A helix-borne glutamate is the most distinctive residue at this site on the target, an ABM domain-containing protein: a charged side chain beside a largely hydrophobic patch. The binder is a nanobody. All structures here, and all verdicts on whether a replacement strengthens, weakens or preserves binding, are computed rather than measured.

Target sequence: MNKTDYVIDVAVFTVKEEFVAQLPTIRADLRQALKGFSGFLGLESLSPIGDSRIFVDLAKWDTMESVKVVAQAFESGDERFLPLMEAVEELNFMGYFQP

Starting nanobody: QVQLVESGGGLVQAGDSLRLSCAASGRTRFILVVAWFRQAPGKEREFVAAINAILLTTYYADSVRGRFTISKDNAKNTVNLRMNSLKSEDTAIYYCAASFFFDEELVSLPEEYGYWGQGTQVTVSS

Folding the sequences together gives this model.
């Protein structure tokens, strides 16, 4: 069984103008929330070069099953994700990748 | 939260075409996949088609491939199912479903969808 890999959840999203200044705090809280989920391996938070409001999060997980669990919590309205959901204007891209 | 409402069902003759629409409201910006399922009397719910809401890639059950087309209309915020060359075995209640999670390998499984519409009846007479 090929278990040398991990899964990266790539999210490209536009942040509402009024939330851009708060995004570093929102992302720090997101990282803490994700640590509570089994299989979380890390979060890399990327910011645009220039004045764009489009950001990228790269969330690393051990398996797609782990990703599904956190996605279900997000879908069900888990309060730990509400600040991020409020800040997001648009989800420009989301996909799952492996090395 | 997301609410889904299907429309467009009805009674048609074999060989006819019909177009179903699924209107989404609520936190629709987080939907990653929308699918159509159908259920005939006495049978289990069957996958028909799905569309990735971001990439617009499409998936079809073998029984409908080439006859049905799923598409997304961003202007109307709807996902549509165009059904051509209808057969009596297409008779069923058609359900729209949506999820904030997408796994291509699991797209055909009803349990992967957290939001469901009430369904719309399609009846195909010979």
């Amino acid at each position: 069984m090929n278990k040398t890999d991990y899964v990266i959840d790539v999210a490209v999203f536009t942040v509402k103008e009024e939330f851009v200044a708060q995004l570093p705090t929102i992302r720090a809280d997101l990282r803490q929330a994700l640590k509570g989920f089994s299989g979380f391996l890390g979060l890399e938070s990327l910011s645009p070069i220039g004045d764009s409001r489009i950001f990228v999060d790269l969330a690393k997980w051990d398996t797609m099953e782990s990703v599904k669990v956190v996605a279900q919590a997000f879908e069900s309205g888990d309060e730990r994700f509400l600040p991020l959901m409020e800040a997001v204007e648009e989800l420009n891209f989301m996909g799952y990748f492996q090395p | 939260q997301v609410q889904l409402v299907e429309s467009g069902g009805g009674l048609v003759q074999a060989g006819d075409s019909l177009r179903l629409s699924c209107a989404a409201s609520g936190r629709t910006r987080f939907i990653l996949v929308v699918a159509w399922f159908r259920q005939a009397p006495g049978k289990e719910r069957e996958f028909v088609a799905a569309i990735n809401a971001i990439l617009l890639t499409t998936y079809y059950a073998d029984s409908v491939r080439g006859r049905f087309t799923i598409s997304k209309d961003n202007a109307k915020n709807t996902v549509n199912l165009r059904m051509n060359s209808l057969k009596s075995e297409d008779t069923a209640i058609y359900y729209c479903a949506a999820s904030f999670f997408f796994d291509e390998e699991l797209v055909s499984l009803p349990e992967e969808y957290g939001y469901w519409g009430q369904g719309t009846q399609v009846t195909v007479s010979s």

Numbering is sequential along each chain, not an antibody scheme. The glutamate is target Glu75, which the nanobody meets with CDR3. CDR1 lies over target Met85 and Val88, and CDR2 over Phe93 on a target strand. Each design is built from the current lead and compared with it, beginning with the starting nanobody.

With Arg29→Val in CDR1 and Leu55→Gly in CDR2, predicted recognition of the target is poorer. Arginine hydrogen-bonds to the target backbone at Met85 and Val88, whereas valine, with no side-chain donor, just rests against target Glu90. Glycine gives up leucine's contact with target Phe93. Either loss could be responsible.

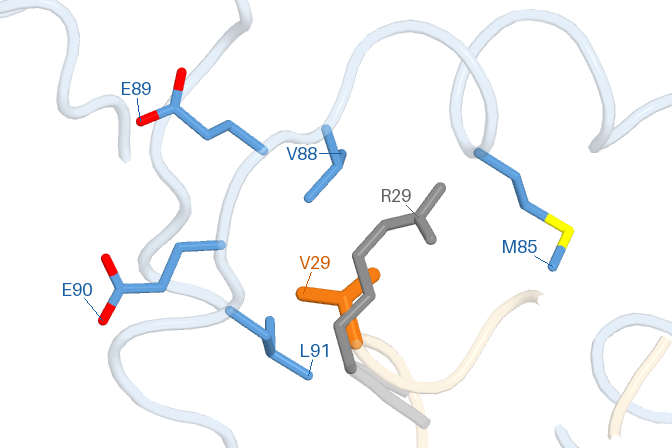
Arg29→Val near target Met85, Val88 and Glu90, with the old side chain gray, the new one orange and target residues blue. Only one of the repeated predictions is pictured each time, with dashes for its possible hydrogen bonds; the text counts only contacts that most of the models share.

Arg27→Met in CDR1 with Tyr115→Pro in CDR3 is predicted to be very detrimental to binding. Methionine keeps arginine's contact with target Met85. Proline still touches target Glu75 but loses tyrosine's hydrogen bond to its backbone, and binder Ser99 loses its bond to Glu75 too. That suggests the damage is mainly in CDR3.

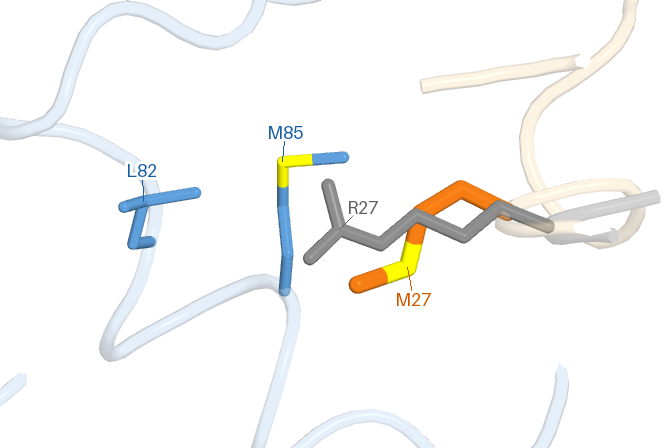
Arg27→Met beside target Leu82 and Met85.

Modelled binding after Leu32→Val in CDR1 and Phe100→Leu in CDR3 is much weaker. In the current lead, Leu32 lies against target Met94, and Phe100 against target Phe74 and Glu75. Smaller side chains may underfill this surface, but no reliable complex emerges to show it.

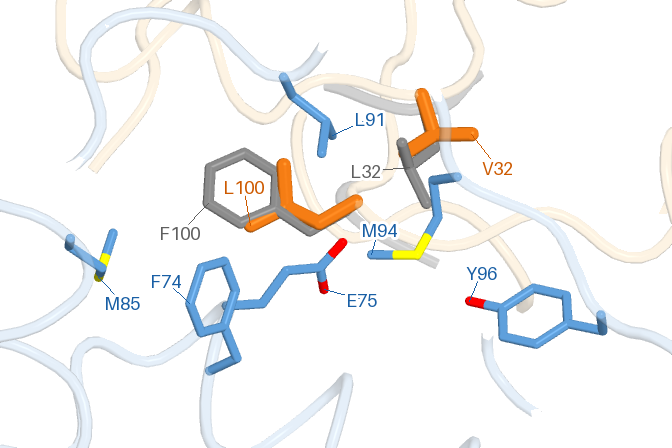
Phe100→Leu and Leu32→Val with target Phe74, Glu75 and Met94.

Arg27→Tyr with Phe100→His is flagged for a large predicted affinity loss. The binder cannot be placed with confidence, so its new contacts are unknown. Histidine is smaller and more polar than phenylalanine, plausibly a poor partner for target Phe74, though changing the residue that touches target Met85 may also matter.

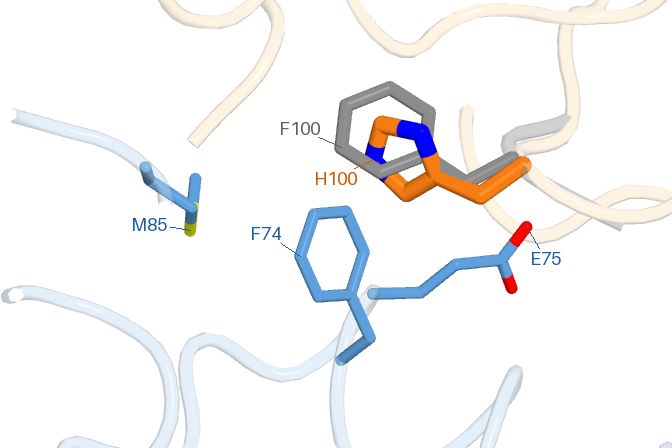
Phe100→His with target Phe74, Glu75 and Met85.

With Leu32→Ile and Phe100→Leu introduced, computed affinity falls sharply, again without a dependable structure. Isoleucine preserves the volume that leucine offers target Met94, although it branches differently. Suspicion therefore falls on losing the ring at binder position 100, a change not tested alone.

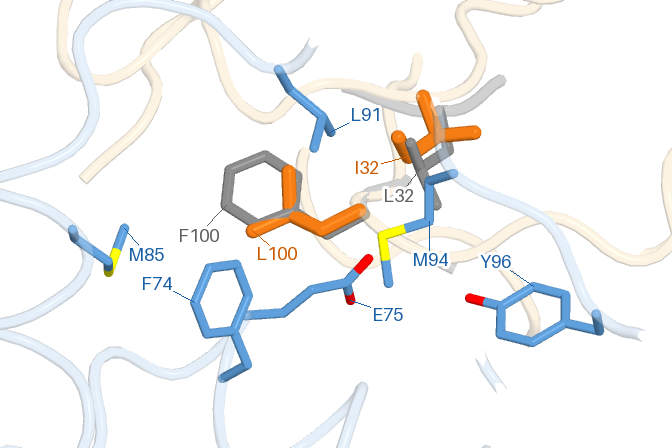
Phe100→Leu and Leu32→Ile with target Phe74, Leu91 and Met94.

All told, the CDR3 design Ser99→Tyr, Leu106→Ile and Gly114→Lys is expected to bind far more weakly. The original serine hydrogen-bonds to target Glu75, while the leucine and glycine only graze target Lys68 and Glu75, respectively. Added bulk may crowd the glutamate, but the new arrangement is too uncertain to tell.

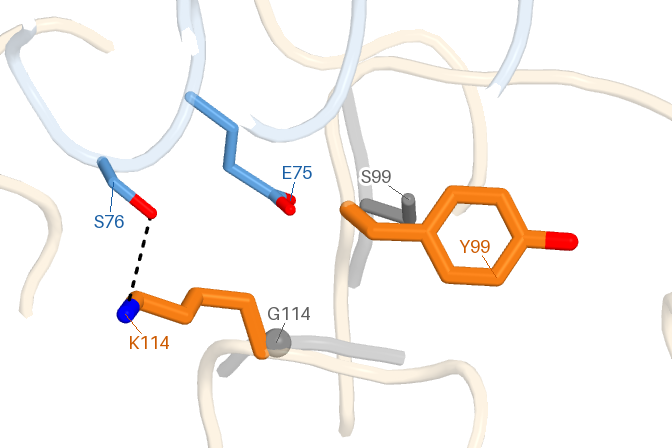
Gly114→Lys and Ser99→Tyr by target Glu75 and Ser76.

In the design with Arg29→Thr, Phe30→Leu and Gly114→Ala, predicted recognition is much poorer, and no clear binding mode appears. Binder Phe30 normally nestles among target Phe74, Met85 and Val88. Leucine may cover that patch less well, threonine may not reach the backbone as arginine does, and alanine could restrict CDR3.

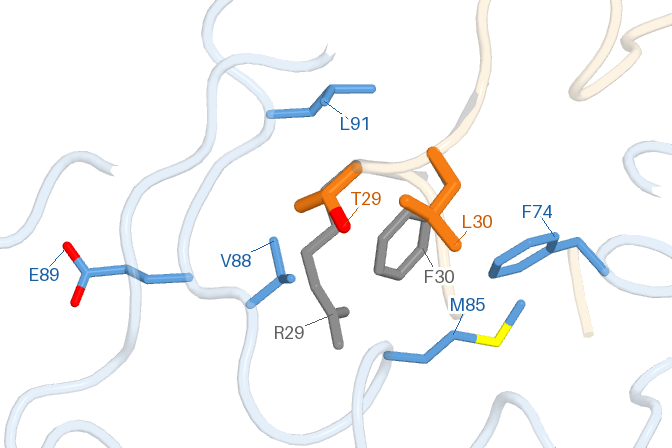
Arg29→Thr and Phe30→Leu with target Phe74, Met85 and Val88.

Applied together, Arg27→Lys and Ile54→Thr are predicted to be detrimental to binding. Lysine still touches target Met85, and the CDR2 threonine still touches target Phe93, so the contacts don't explain the drop. Possibly a polar hydroxyl suits that ring less well than isoleucine's hydrocarbon.

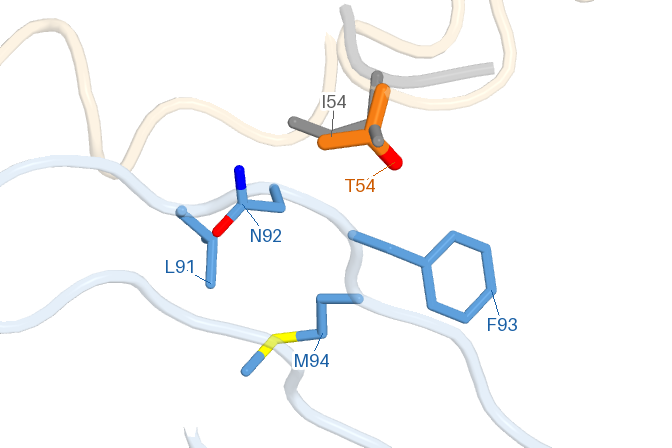
Ile54→Thr beside target Leu91, Asn92 and Phe93.

Binding after Arg29→Gln and Gly114→Leu is predicted to be stronger. Glutamine removes a positive charge near target Lys16 and keeps the hydrogen bond to the target's Val88 backbone, while binder Arg27 takes over the bond to target Met85. Leucine settles against target Glu75 and Ser76, where glycine offered little. Either could help, and both enter the current lead.

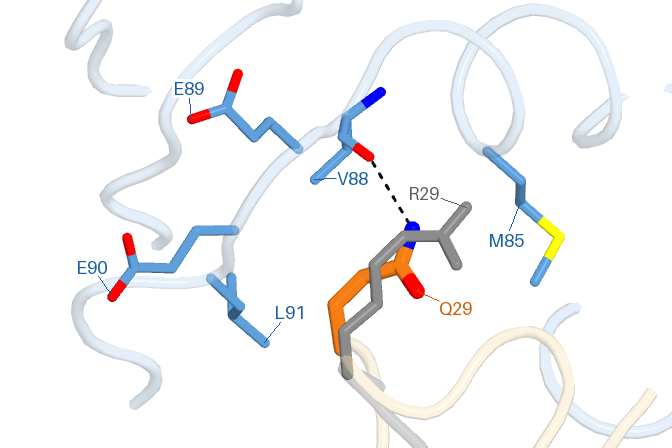
Arg29→Gln with target Met85, Val88 and Glu89.

Gln29→Arg with Ser108→Thr is flagged for a predicted affinity loss. Arginine regains its bond to the target's Met85 backbone, but binder Arg27 loses its own, and the like charge returns near target Lys16. CDR3 position 108 makes no lasting contact either way, so arginine seems the likelier cause here.

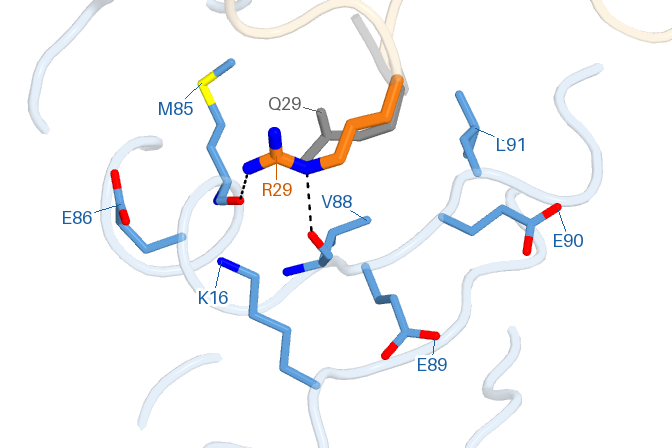
Gln29→Arg with target Lys16, Met85 and Val88.

With Ala53→Ser in CDR2 and Asp103→Phe in CDR3, computed affinity rises. Neither position touches the target consistently before or after, so direct contacts give no explanation. Loop shape or the loss of a negative charge might contribute. Both replacements are carried forward in the current lead.

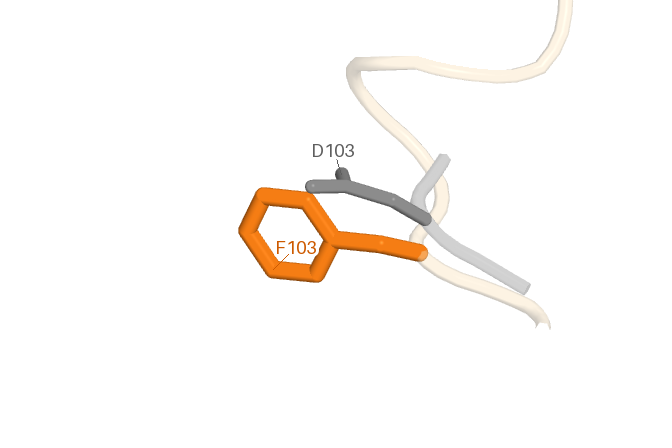
Asp103→Phe, with no target residue near enough to draw.

Overall, the design with Glu105→Asp and Leu114→Gly is expected to bind about as well as the current lead, which stays in place. Neither acid at CDR3 position 105 engages the target steadily. Glycine surrenders leucine's packing against target Glu75 and Ser76, which suggests that this packing is dispensable.

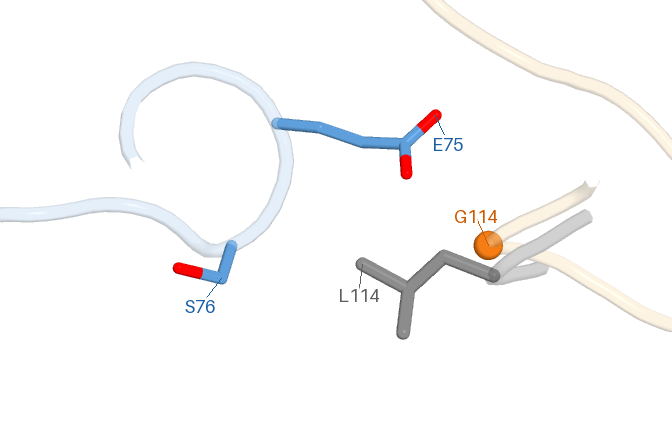
Leu114→Gly by target Glu75 and Ser76.

In the design combining Gln29→Arg, Asn52→His and Leu114→Gly, predicted recognition is better. Arginine again bonds to the target backbone at Met85 and Val88, close to Lys16, and glycine only brushes target Glu75. CDR2 position 52 has no stable contact before or after. Neither reversion helped in its earlier pairing, so histidine may act indirectly, but nothing isolates it. This becomes the current lead.

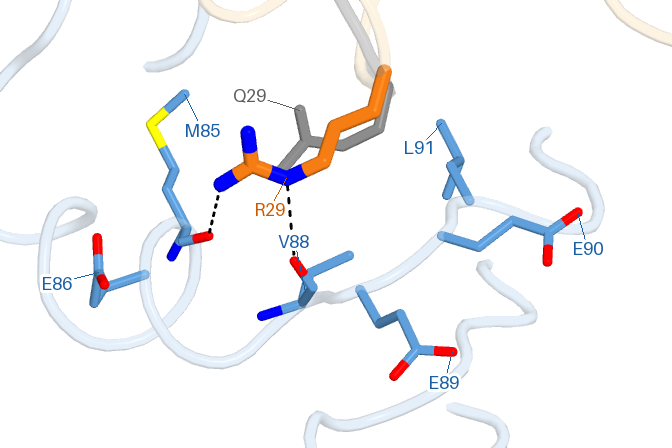
Gln29→Arg with target Met85, Glu86 and Val88.

The combination of Arg29→Lys, Leu55→Met and Ser99→Trp is predicted to hurt binding. Lysine retains the charge near target Lys16 yet loses the bond to target Met85. Methionine still meets target Phe93, while tryptophan only skims target Glu75, forfeiting serine's hydrogen bond. The lost bonds may outweigh the new contacts of binder Phe101 with target Met64, Val67 and Lys68.

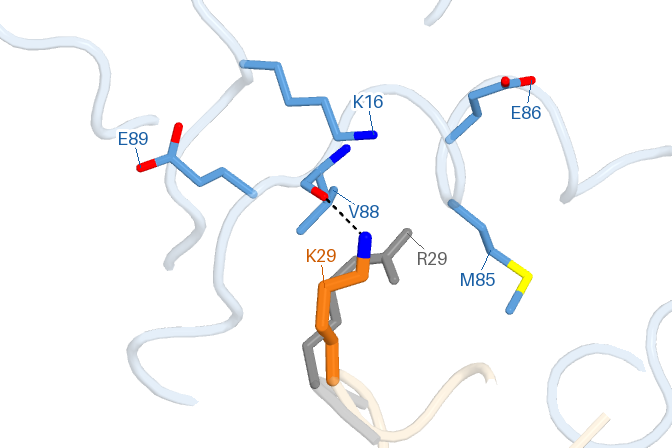
Arg29→Lys with target Lys16, Met85 and Val88.

Modelled binding after Arg29→Tyr, Leu106→Ile and Tyr115→Leu is far weaker. The new tyrosine trades arginine's backbone bonds for contact with target Glu89, and position 106 remains marginal at target Lys68. Leucine at 115 touches target Glu75 without bonding to its backbone, and binder Ser99 loses its bond too. Proline at 115 showed the same pattern, suggesting that Tyr115 helps organize this corner.

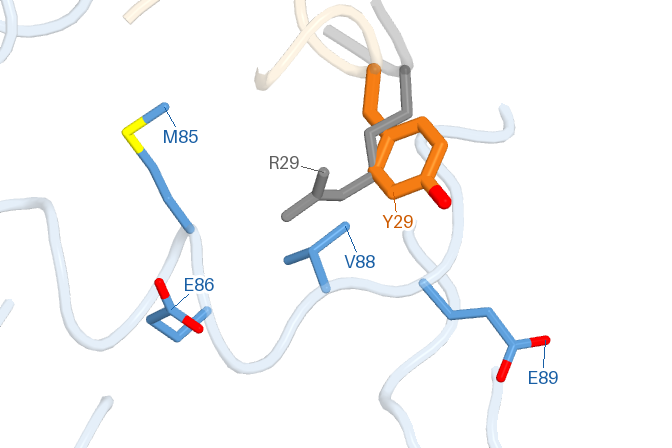
Arg29→Tyr with target Met85, Val88 and Glu89.

Phe100→Leu with Gly114→Tyr is flagged for a large computed affinity loss. Leucine keeps the contacts with target Phe74 and Glu75, including the main-chain hydrogen bond. The new tyrosine lies against target Glu75 and Ser76, while binder Tyr115 loses its packing there. Leucine may be too small a substitute, or the added ring may displace its neighbor.

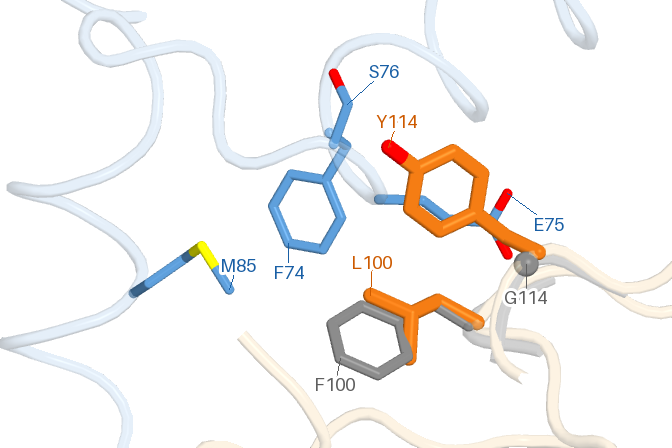
Phe100→Leu and Gly114→Tyr with target Phe74, Glu75 and Ser76.

With Arg29→Tyr and Phe101→Leu introduced, predicted affinity falls steeply. Tyrosine again exchanges backbone hydrogen bonds for contact with target Glu89. In CDR3, leucine still reaches target Ala71 and Glu75 but no longer Gln72 or Tyr96. Both the missing bonds and the lost aromatic contact are plausible causes.

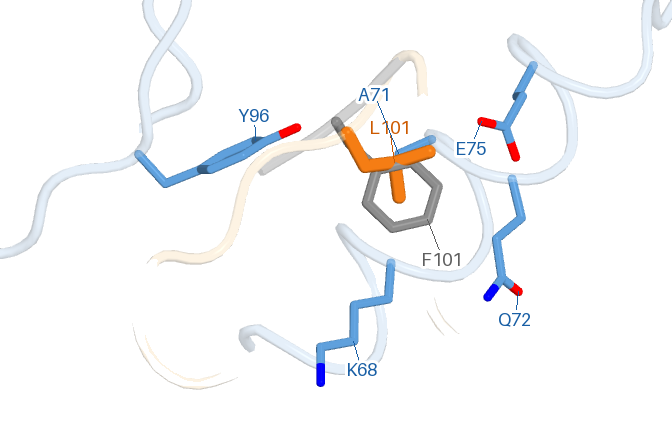
Phe101→Leu with target Ala71, Gln72, Glu75 and Tyr96.

The best design overall is the one made by Gln29→Arg, Asn52→His and Leu114→Gly: QVQLVESGGGLVQAGDSLRLSCAASGRTRFILVVAWFRQAPGKEREFVAAIHSILLTTYYADSVRGRFTISKDNAKNTVNLRMNSLKSEDTAIYYCAASFFFFEELVSLPEEYGYWGQGTQVTVSS

It differs from the start only by Asn52→His, Ala53→Ser and Asp103→Phe, yet is predicted to bind far better. In its confidently modelled interface, binder Phe103 lies against target Met64, Lys68 and Tyr96, contacts not seen consistently when it first appears.

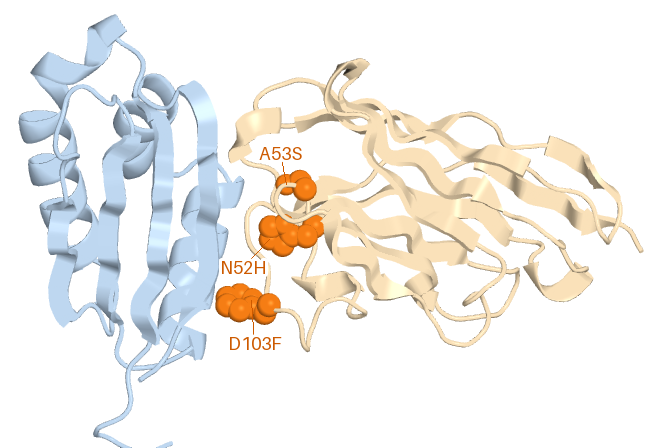
The final complex, with the target pale blue, the binder pale orange and side chains that differ from the start as orange spheres.

For this target, the predictions favor a binder that surrounds target Glu75 with hydrogen bonds: from a small Ser99, from the main chain of Phe100, and from Tyr115 to the glutamate's backbone. They favor aromatic rings on the nearby surface, with binder Phe30 and Phe100 at target Phe74, and binder Phe101 and Phe103 at target Tyr96. Hydrophobic binder residues Leu32, Ile54 and Leu55 cover the target strand from Leu91 to Met94, and binder Glu112 forms a salt bridge with target Lys68.

Binder position 29 appears to want arginine or glutamine, donors that reach the target backbone, while 114 accepts glycine or leucine. His52 and Ser53 belong to the favored binder, though their role is unexplained. Since the replacements all come in groups, the warnings are inferences: avoid shrinking the binder's interface phenylalanines, putting bulk at 99, replacing Tyr115, or stripping hydrophobic cover from target Phe93.